The target is a DinB-like domain-containing protein from Imperialibacter.

Target sequence: MSQSFHNVNIQSHLDKMEELTAEVNNVFGDLSAQQLGWKPVKGQWSIRECLDHIMTTHNQYYPQFDKIADGRYDPAFWQKMPAFWHSFWGGQLVEYLGPEVKRKSKSPAIFRPTAGRLSQHIVKDFTDSLKLLTRKMIAMDHVDHTTVIITSPVSRLVTYSLYDTLQIVVGHAERHVNQAKRVTQQPLFPAR

Starting minibinder sequence: MADEDSTMSDEELAAAKARMKKGFELNAEVVRKNSKEGEEEKTRKAIAELEREYKRLTKLFYG

All structures are computed models of the target–binder complex, and the binding outcomes drawn from them are predictions rather than measurements.

## Round 1: Glu4Tyr/Ala16Ser

With Glu4Tyr/Ala16Ser in the binder, predicted affinity is higher than for the starting design, and this variant becomes the incumbent. In the binder's N-terminal loop, tyrosine keeps the contact with target Val101 but gives up glutamate's salt bridge to target Arg182. In helix 1, Ser16 grazes target Gln92 and Glu95, where alanine had no stable partner.

Elsewhere, binder Phe24 gains contact with target Trp89 and binder Glu49 hydrogen-bonds to target Trp78, while the losses include binder Asp5's salt bridge to target Lys104. A small hydroxyl group may suit the polar neighbors of position 16, but this round cannot separate the two replacements.

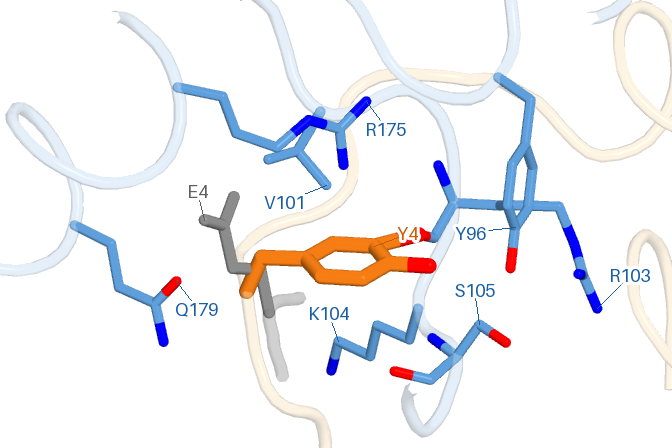
Glu4Tyr, with the old side chain in gray, the new one in orange, and target residues including Val101, Arg103 and Lys104 in blue. Throughout, dashed lines are the polar contacts of just the one model drawn; the text goes by what most predictions agree on, which may be fewer bonds.

## Round 2: Asn27Ala

Asn27Ala scores far above the incumbent and is carried forward. Both side chains rest against target Trp85 from helix 1. No new contact appears, and some are lost elsewhere, including the backbone hydrogen bond between binder Met8 and target Lys102. The likely explanation is chemical: a polar amide is costly to bury against an aromatic ring without a hydrogen-bond partner, whereas alanine offers a small nonpolar surface and also favors a helix.

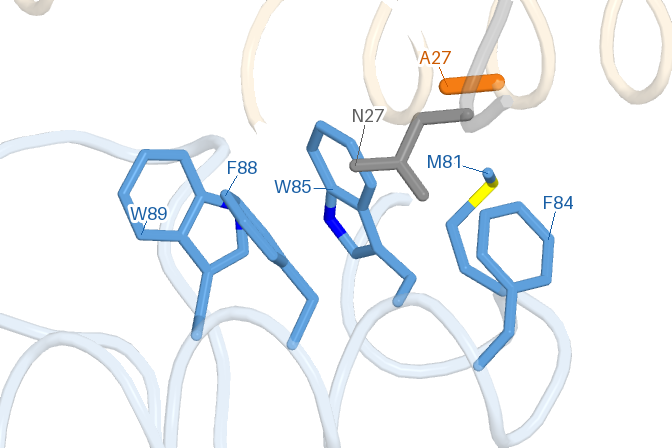
Asn27Ala near target Met81, Phe84, Trp85, Phe88 and Trp89.

## Round 3: Tyr4Glu

The reversion Tyr4Glu leaves predicted affinity essentially unchanged, so Tyr4 stays. In the incumbent, this tyrosine only skims the target loop around Val101. Glutamate contacts that valine and restores the salt bridge to target Arg182, and binder Met8 regains its backbone bond to target Lys102. The tie suggests that position 4 matters little and that the first round's gain may owe more to Ser16, although the background now differs.

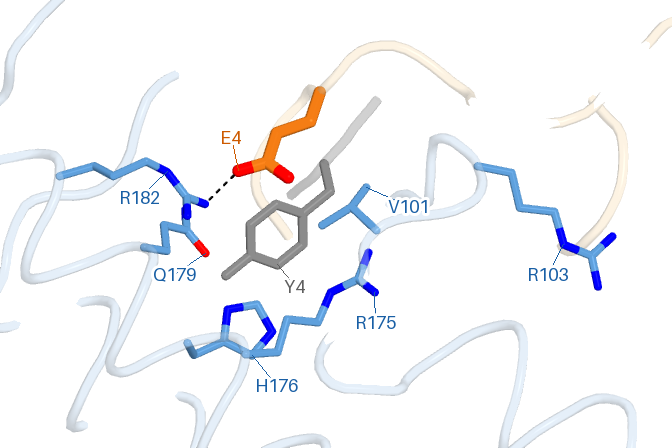
Tyr4Glu with target residues including Val101, Arg103 and Arg182.

## Round 4: Asp5Glu/Gly23Ala

Asp5Glu/Gly23Ala is predicted to improve binding, and both replacements join the incumbent. In the binder loop, Asp5 brushes target Val101, Arg103 and Lys104, while Glu5 makes no lasting contact. In helix 1, Gly23 lies loosely beside target Phe84 and Trp85, whereas Ala23 settles against target Phe88. The added methyl group plausibly fills space on this aromatic surface and steadies the helix, but neither replacement is tested alone.

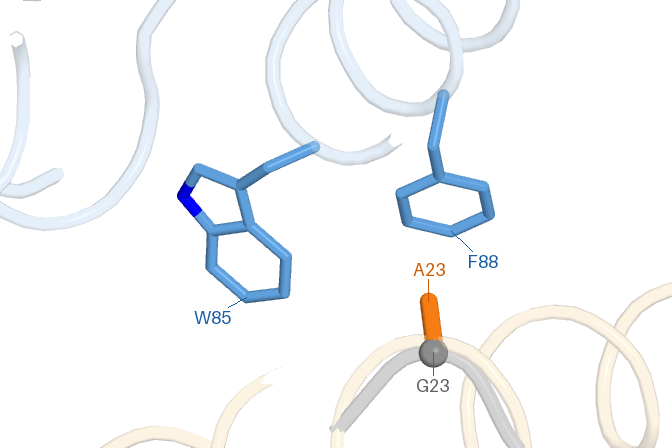
Gly23Ala beside target Trp85 and Phe88.

## Round 5: Ser6Asp/Met8Phe

The predicted effect of Ser6Asp/Met8Phe is neutral, and the incumbent stands. Asp6 loses serine's faint contacts with target Val101, Lys102 and Arg103. Phe8, in the same binder loop, spreads across target Glu95, Lys102 and Arg103 but lacks methionine's backbone hydrogen bond to that lysine. The broader side-chain contact may simply offset these losses.

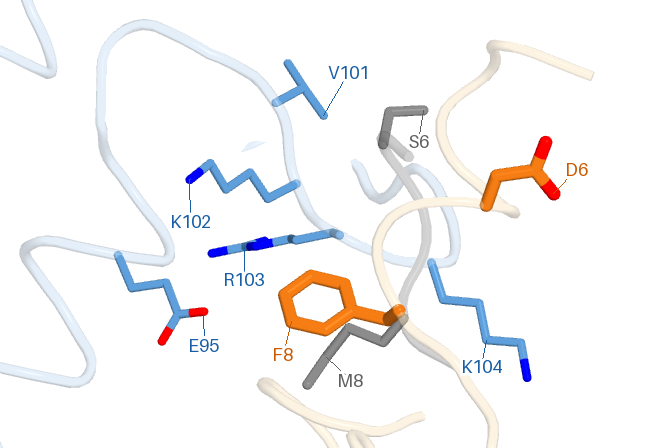
Ser6Asp/Met8Phe near target Glu95 and Val101 through Lys104.

## Round 6: Thr7Ala

Thr7Ala scores level with the incumbent and is not kept. Threonine's marginal contact with target Lys102 disappears, as does the contact between binder Met8 and target Arg103. The side chain at this loop position appears to contribute little.

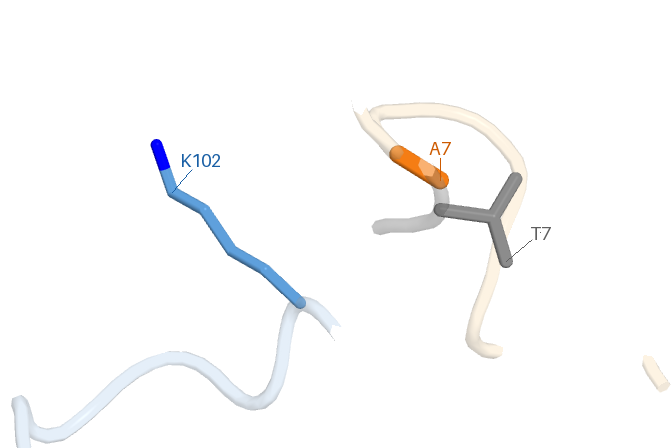
Thr7Ala beside target Lys102.

## Round 7: Arg56Asp/Leu60Trp

Arg56Asp/Leu60Trp makes no appreciable difference to predicted affinity and is set aside. In helix 2, the short aspartate loses arginine's hydrogen bond to the backbone of target Val154. Trp60 retains leucine's contact with target Pro108 and extends to that same valine, so the larger ring may compensate for the missing bond.

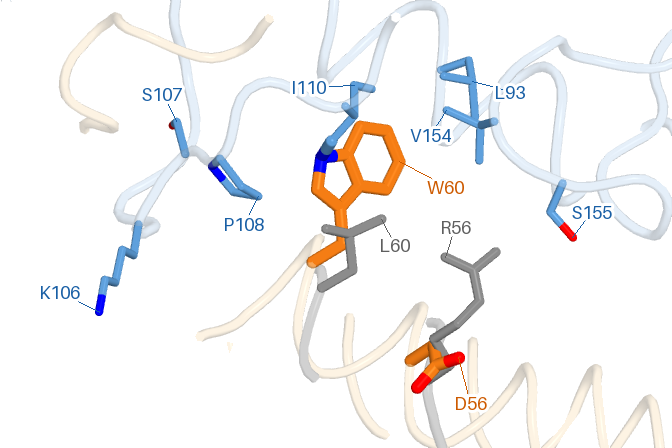
Arg56Asp/Leu60Trp with target residues including Pro108, Val154 and Ser155.

## Round 8: Val30Tyr

Val30Tyr is predicted neither to improve nor to impair binding, and valine remains. From helix 1, Val30 meets target Met81, Pro82 and Phe84; tyrosine keeps the methionine and proline but loses the phenylalanine. A compact nonpolar side chain seems sufficient for this patch.

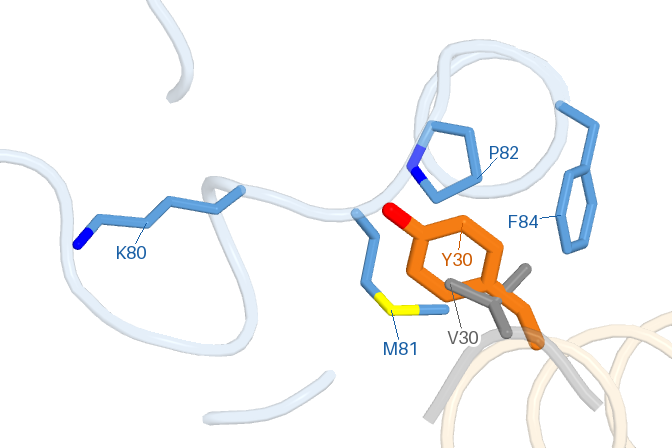
Val30Tyr near target Lys80, Met81, Pro82 and Phe84.

## Round 9: Arg19Lys/Leu60Ala

Predicted affinity holds steady with Arg19Lys/Leu60Ala, which is not adopted. In helix 1, Lys19 lies more firmly against target Phe88 than arginine does. In helix 2, Ala60 loses target Pro108 and only grazes target Ser105. Binder Tyr62 also loses its hydrogen bond to target Gln92. With both alanine and tryptophan tolerated, position 60 looks permissive, though a partner replacement could mask an effect in either case.

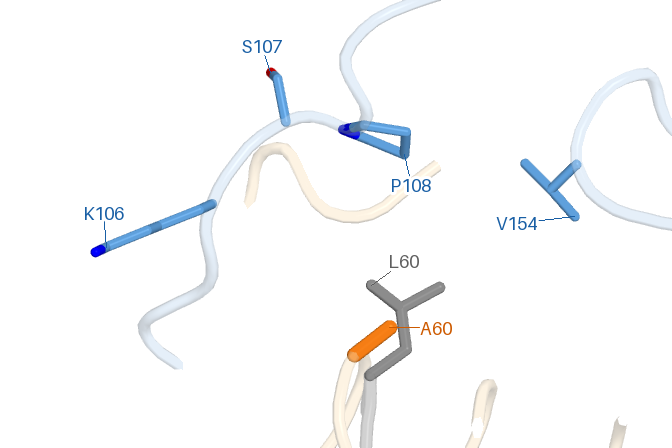
Leu60Ala near target Lys106, Ser107, Pro108 and Val154.

## Round 10: Lys42Arg/Leu57Met

Lys42Arg/Leu57Met roughly ties with the incumbent, which is retained. Both helix 2 positions lose contact. Lys42 leans on target Phe77, which arginine scarcely reaches. Leu57 spans target Trp89, Ser155 and Val158, while methionine holds only the tryptophan. The contacts do not explain why these losses carry no evident cost.

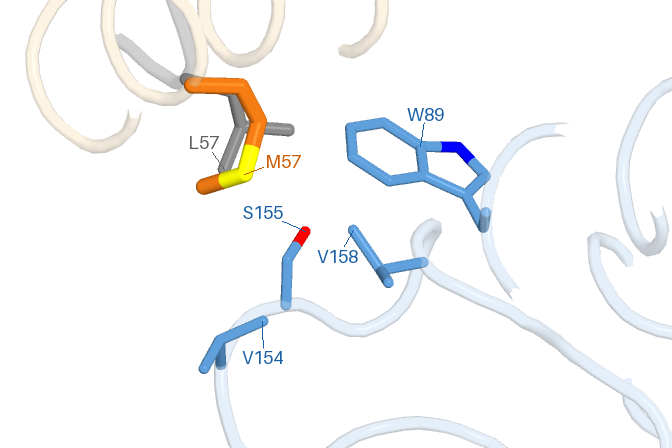
Leu57Met among target Trp89, Val154, Ser155 and Val158.

## Round 11: Phe61Trp

For Phe61Trp the predicted effect is negligible, so phenylalanine stays. At the end of helix 2, both rings contact target Trp89 and Leu93. Tryptophan exchanges target Tyr96 for Gln92 and Arg103, and its backbone hydrogen-bonds to that arginine, while binder Tyr62 loses its bond to target Gln92. Either aromatic residue appears to cover the nonpolar surface adequately.

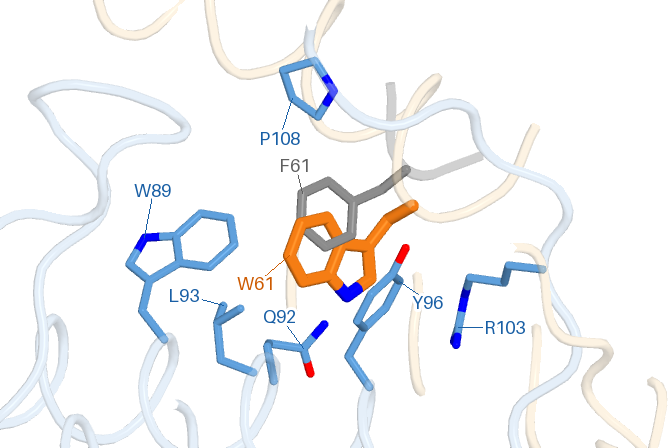
Phe61Trp with target residues including Trp89, Gln92, Leu93, Tyr96 and Arg103.

## Round 12: Ala23His

Ala23His scores on a par with the incumbent and is not carried forward. Histidine preserves alanine's contact with target Phe88 and adds target Phe84. There seems to be room for a ring at this helix 1 position, but histidine's polarity and weaker helix preference may cancel the extra contact.

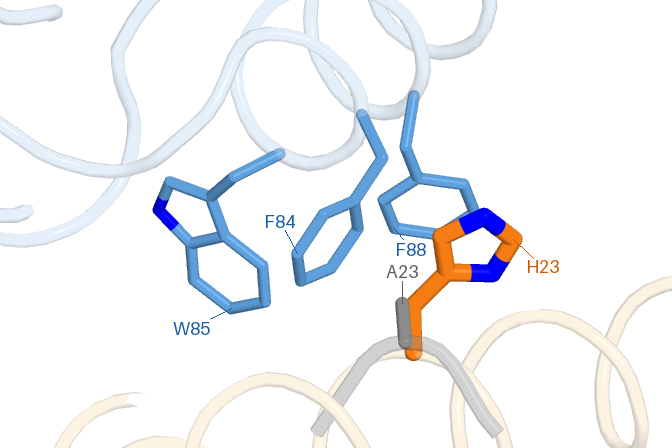
Ala23His beside target Phe84, Trp85 and Phe88.

## Round 13: Val31Thr/Tyr62His

With Val31Thr/Tyr62His, predicted affinity is about the same, and the incumbent is unchanged. In helix 1, Val31 sits against target Trp78, whereas the more polar threonine only brushes target Trp78 and Met81. In the binder's C-terminal loop, His62 trades tyrosine's hydrogen bond to target Gln92 for a glancing contact with target Arg103. Neither original interaction appears essential.

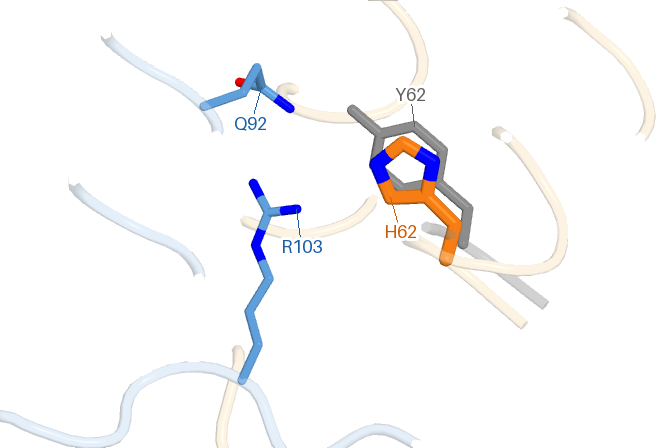
Tyr62His near target Gln92 and Arg103.

## Round 14: Leu26Ile/Val30Glu

Leu26Ile/Val30Glu has a neutral predicted effect and is dropped. In helix 1, isoleucine maintains leucine's contact with target Phe84. Glu30, like tyrosine earlier, keeps target Met81 and Pro82 but loses Phe84. Tolerance of a charge suggests that this position is partly exposed to solvent.

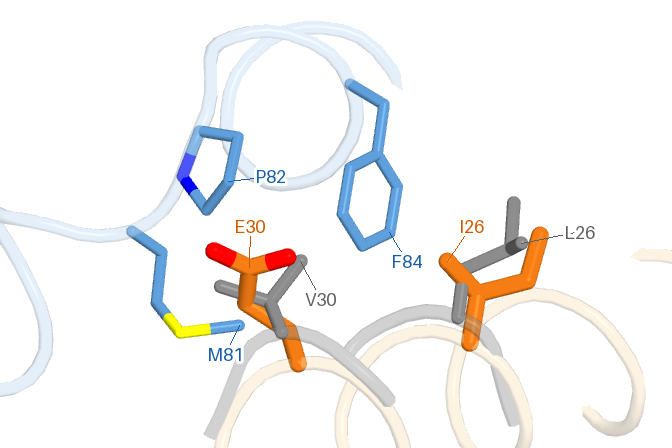
Leu26Ile/Val30Glu beside target Met81, Pro82 and Phe84.

## Round 15: Leu26Met

Leu26Met scores neither clearly above nor below the incumbent, so leucine is retained. Both residues lie against target Phe84. Together with the isoleucine result, this suggests that nonpolar side chains of similar size are interchangeable here.

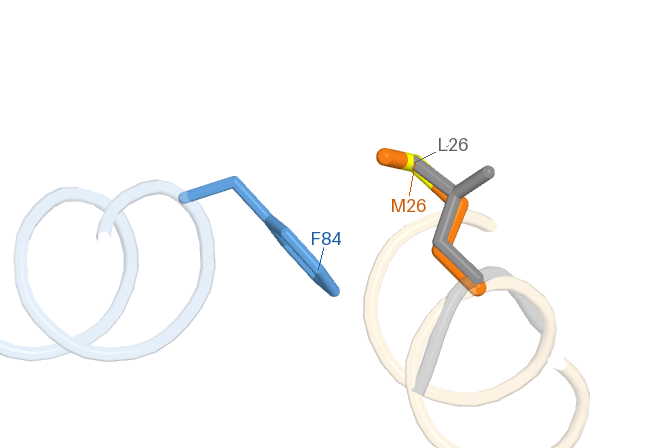
Leu26Met beside target Phe84.

## Final design and target preferences

The best design is the round 4 incumbent, Glu4Tyr/Asp5Glu/Ala16Ser/Gly23Ala/Asn27Ala. Its predicted affinity is far higher than that of the starting design, and its interface is modeled with confidence.

Final sequence: MADYESTMSDEELAASKARMKKAFELAAEVVRKNSKEGEEEKTRKAIAELEREYKRLTKLFYG

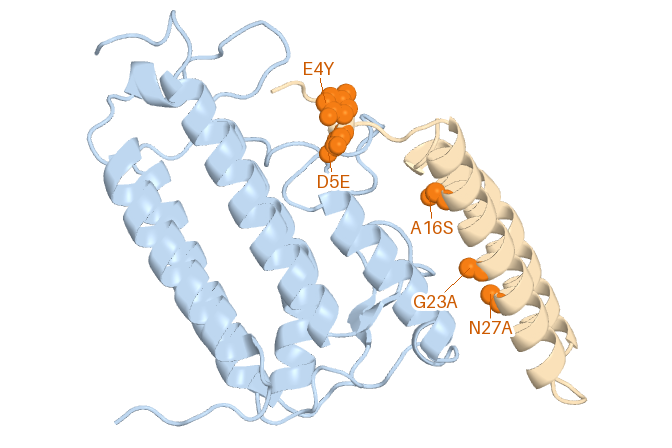
The final complex, with the target in pale blue, the binder in pale orange, and side chains that differ from the start as orange spheres.

The predictions favor a nonpolar helical face against the target's aromatic Trp78, Phe84, Trp85, Phe88 and Trp89. The clearest preference is alanine at binder position 27, against target Trp85. Binder Ala23 and Ser16 have weaker support, since each arrives in a pair. Binder Met20, Phe24, Ala46 and Leu50 supply further nonpolar contact but are never varied. A medium-sized nonpolar side chain suits binder positions 26 and 57, and an aromatic one suits position 61. Polar links, also untested, join binder Glu49 to target Trp78 and Arg156, and binder Glu53 to target Ser155.

The predictions disfavor asparagine at binder position 27 and possibly glycine at 23. They give no reason to add bulk at positions 30, 60 or 61, or to pursue a salt bridge from position 4. Matching side-chain chemistry to the target's aromatic surface appears to matter more than adding contacts around its edge.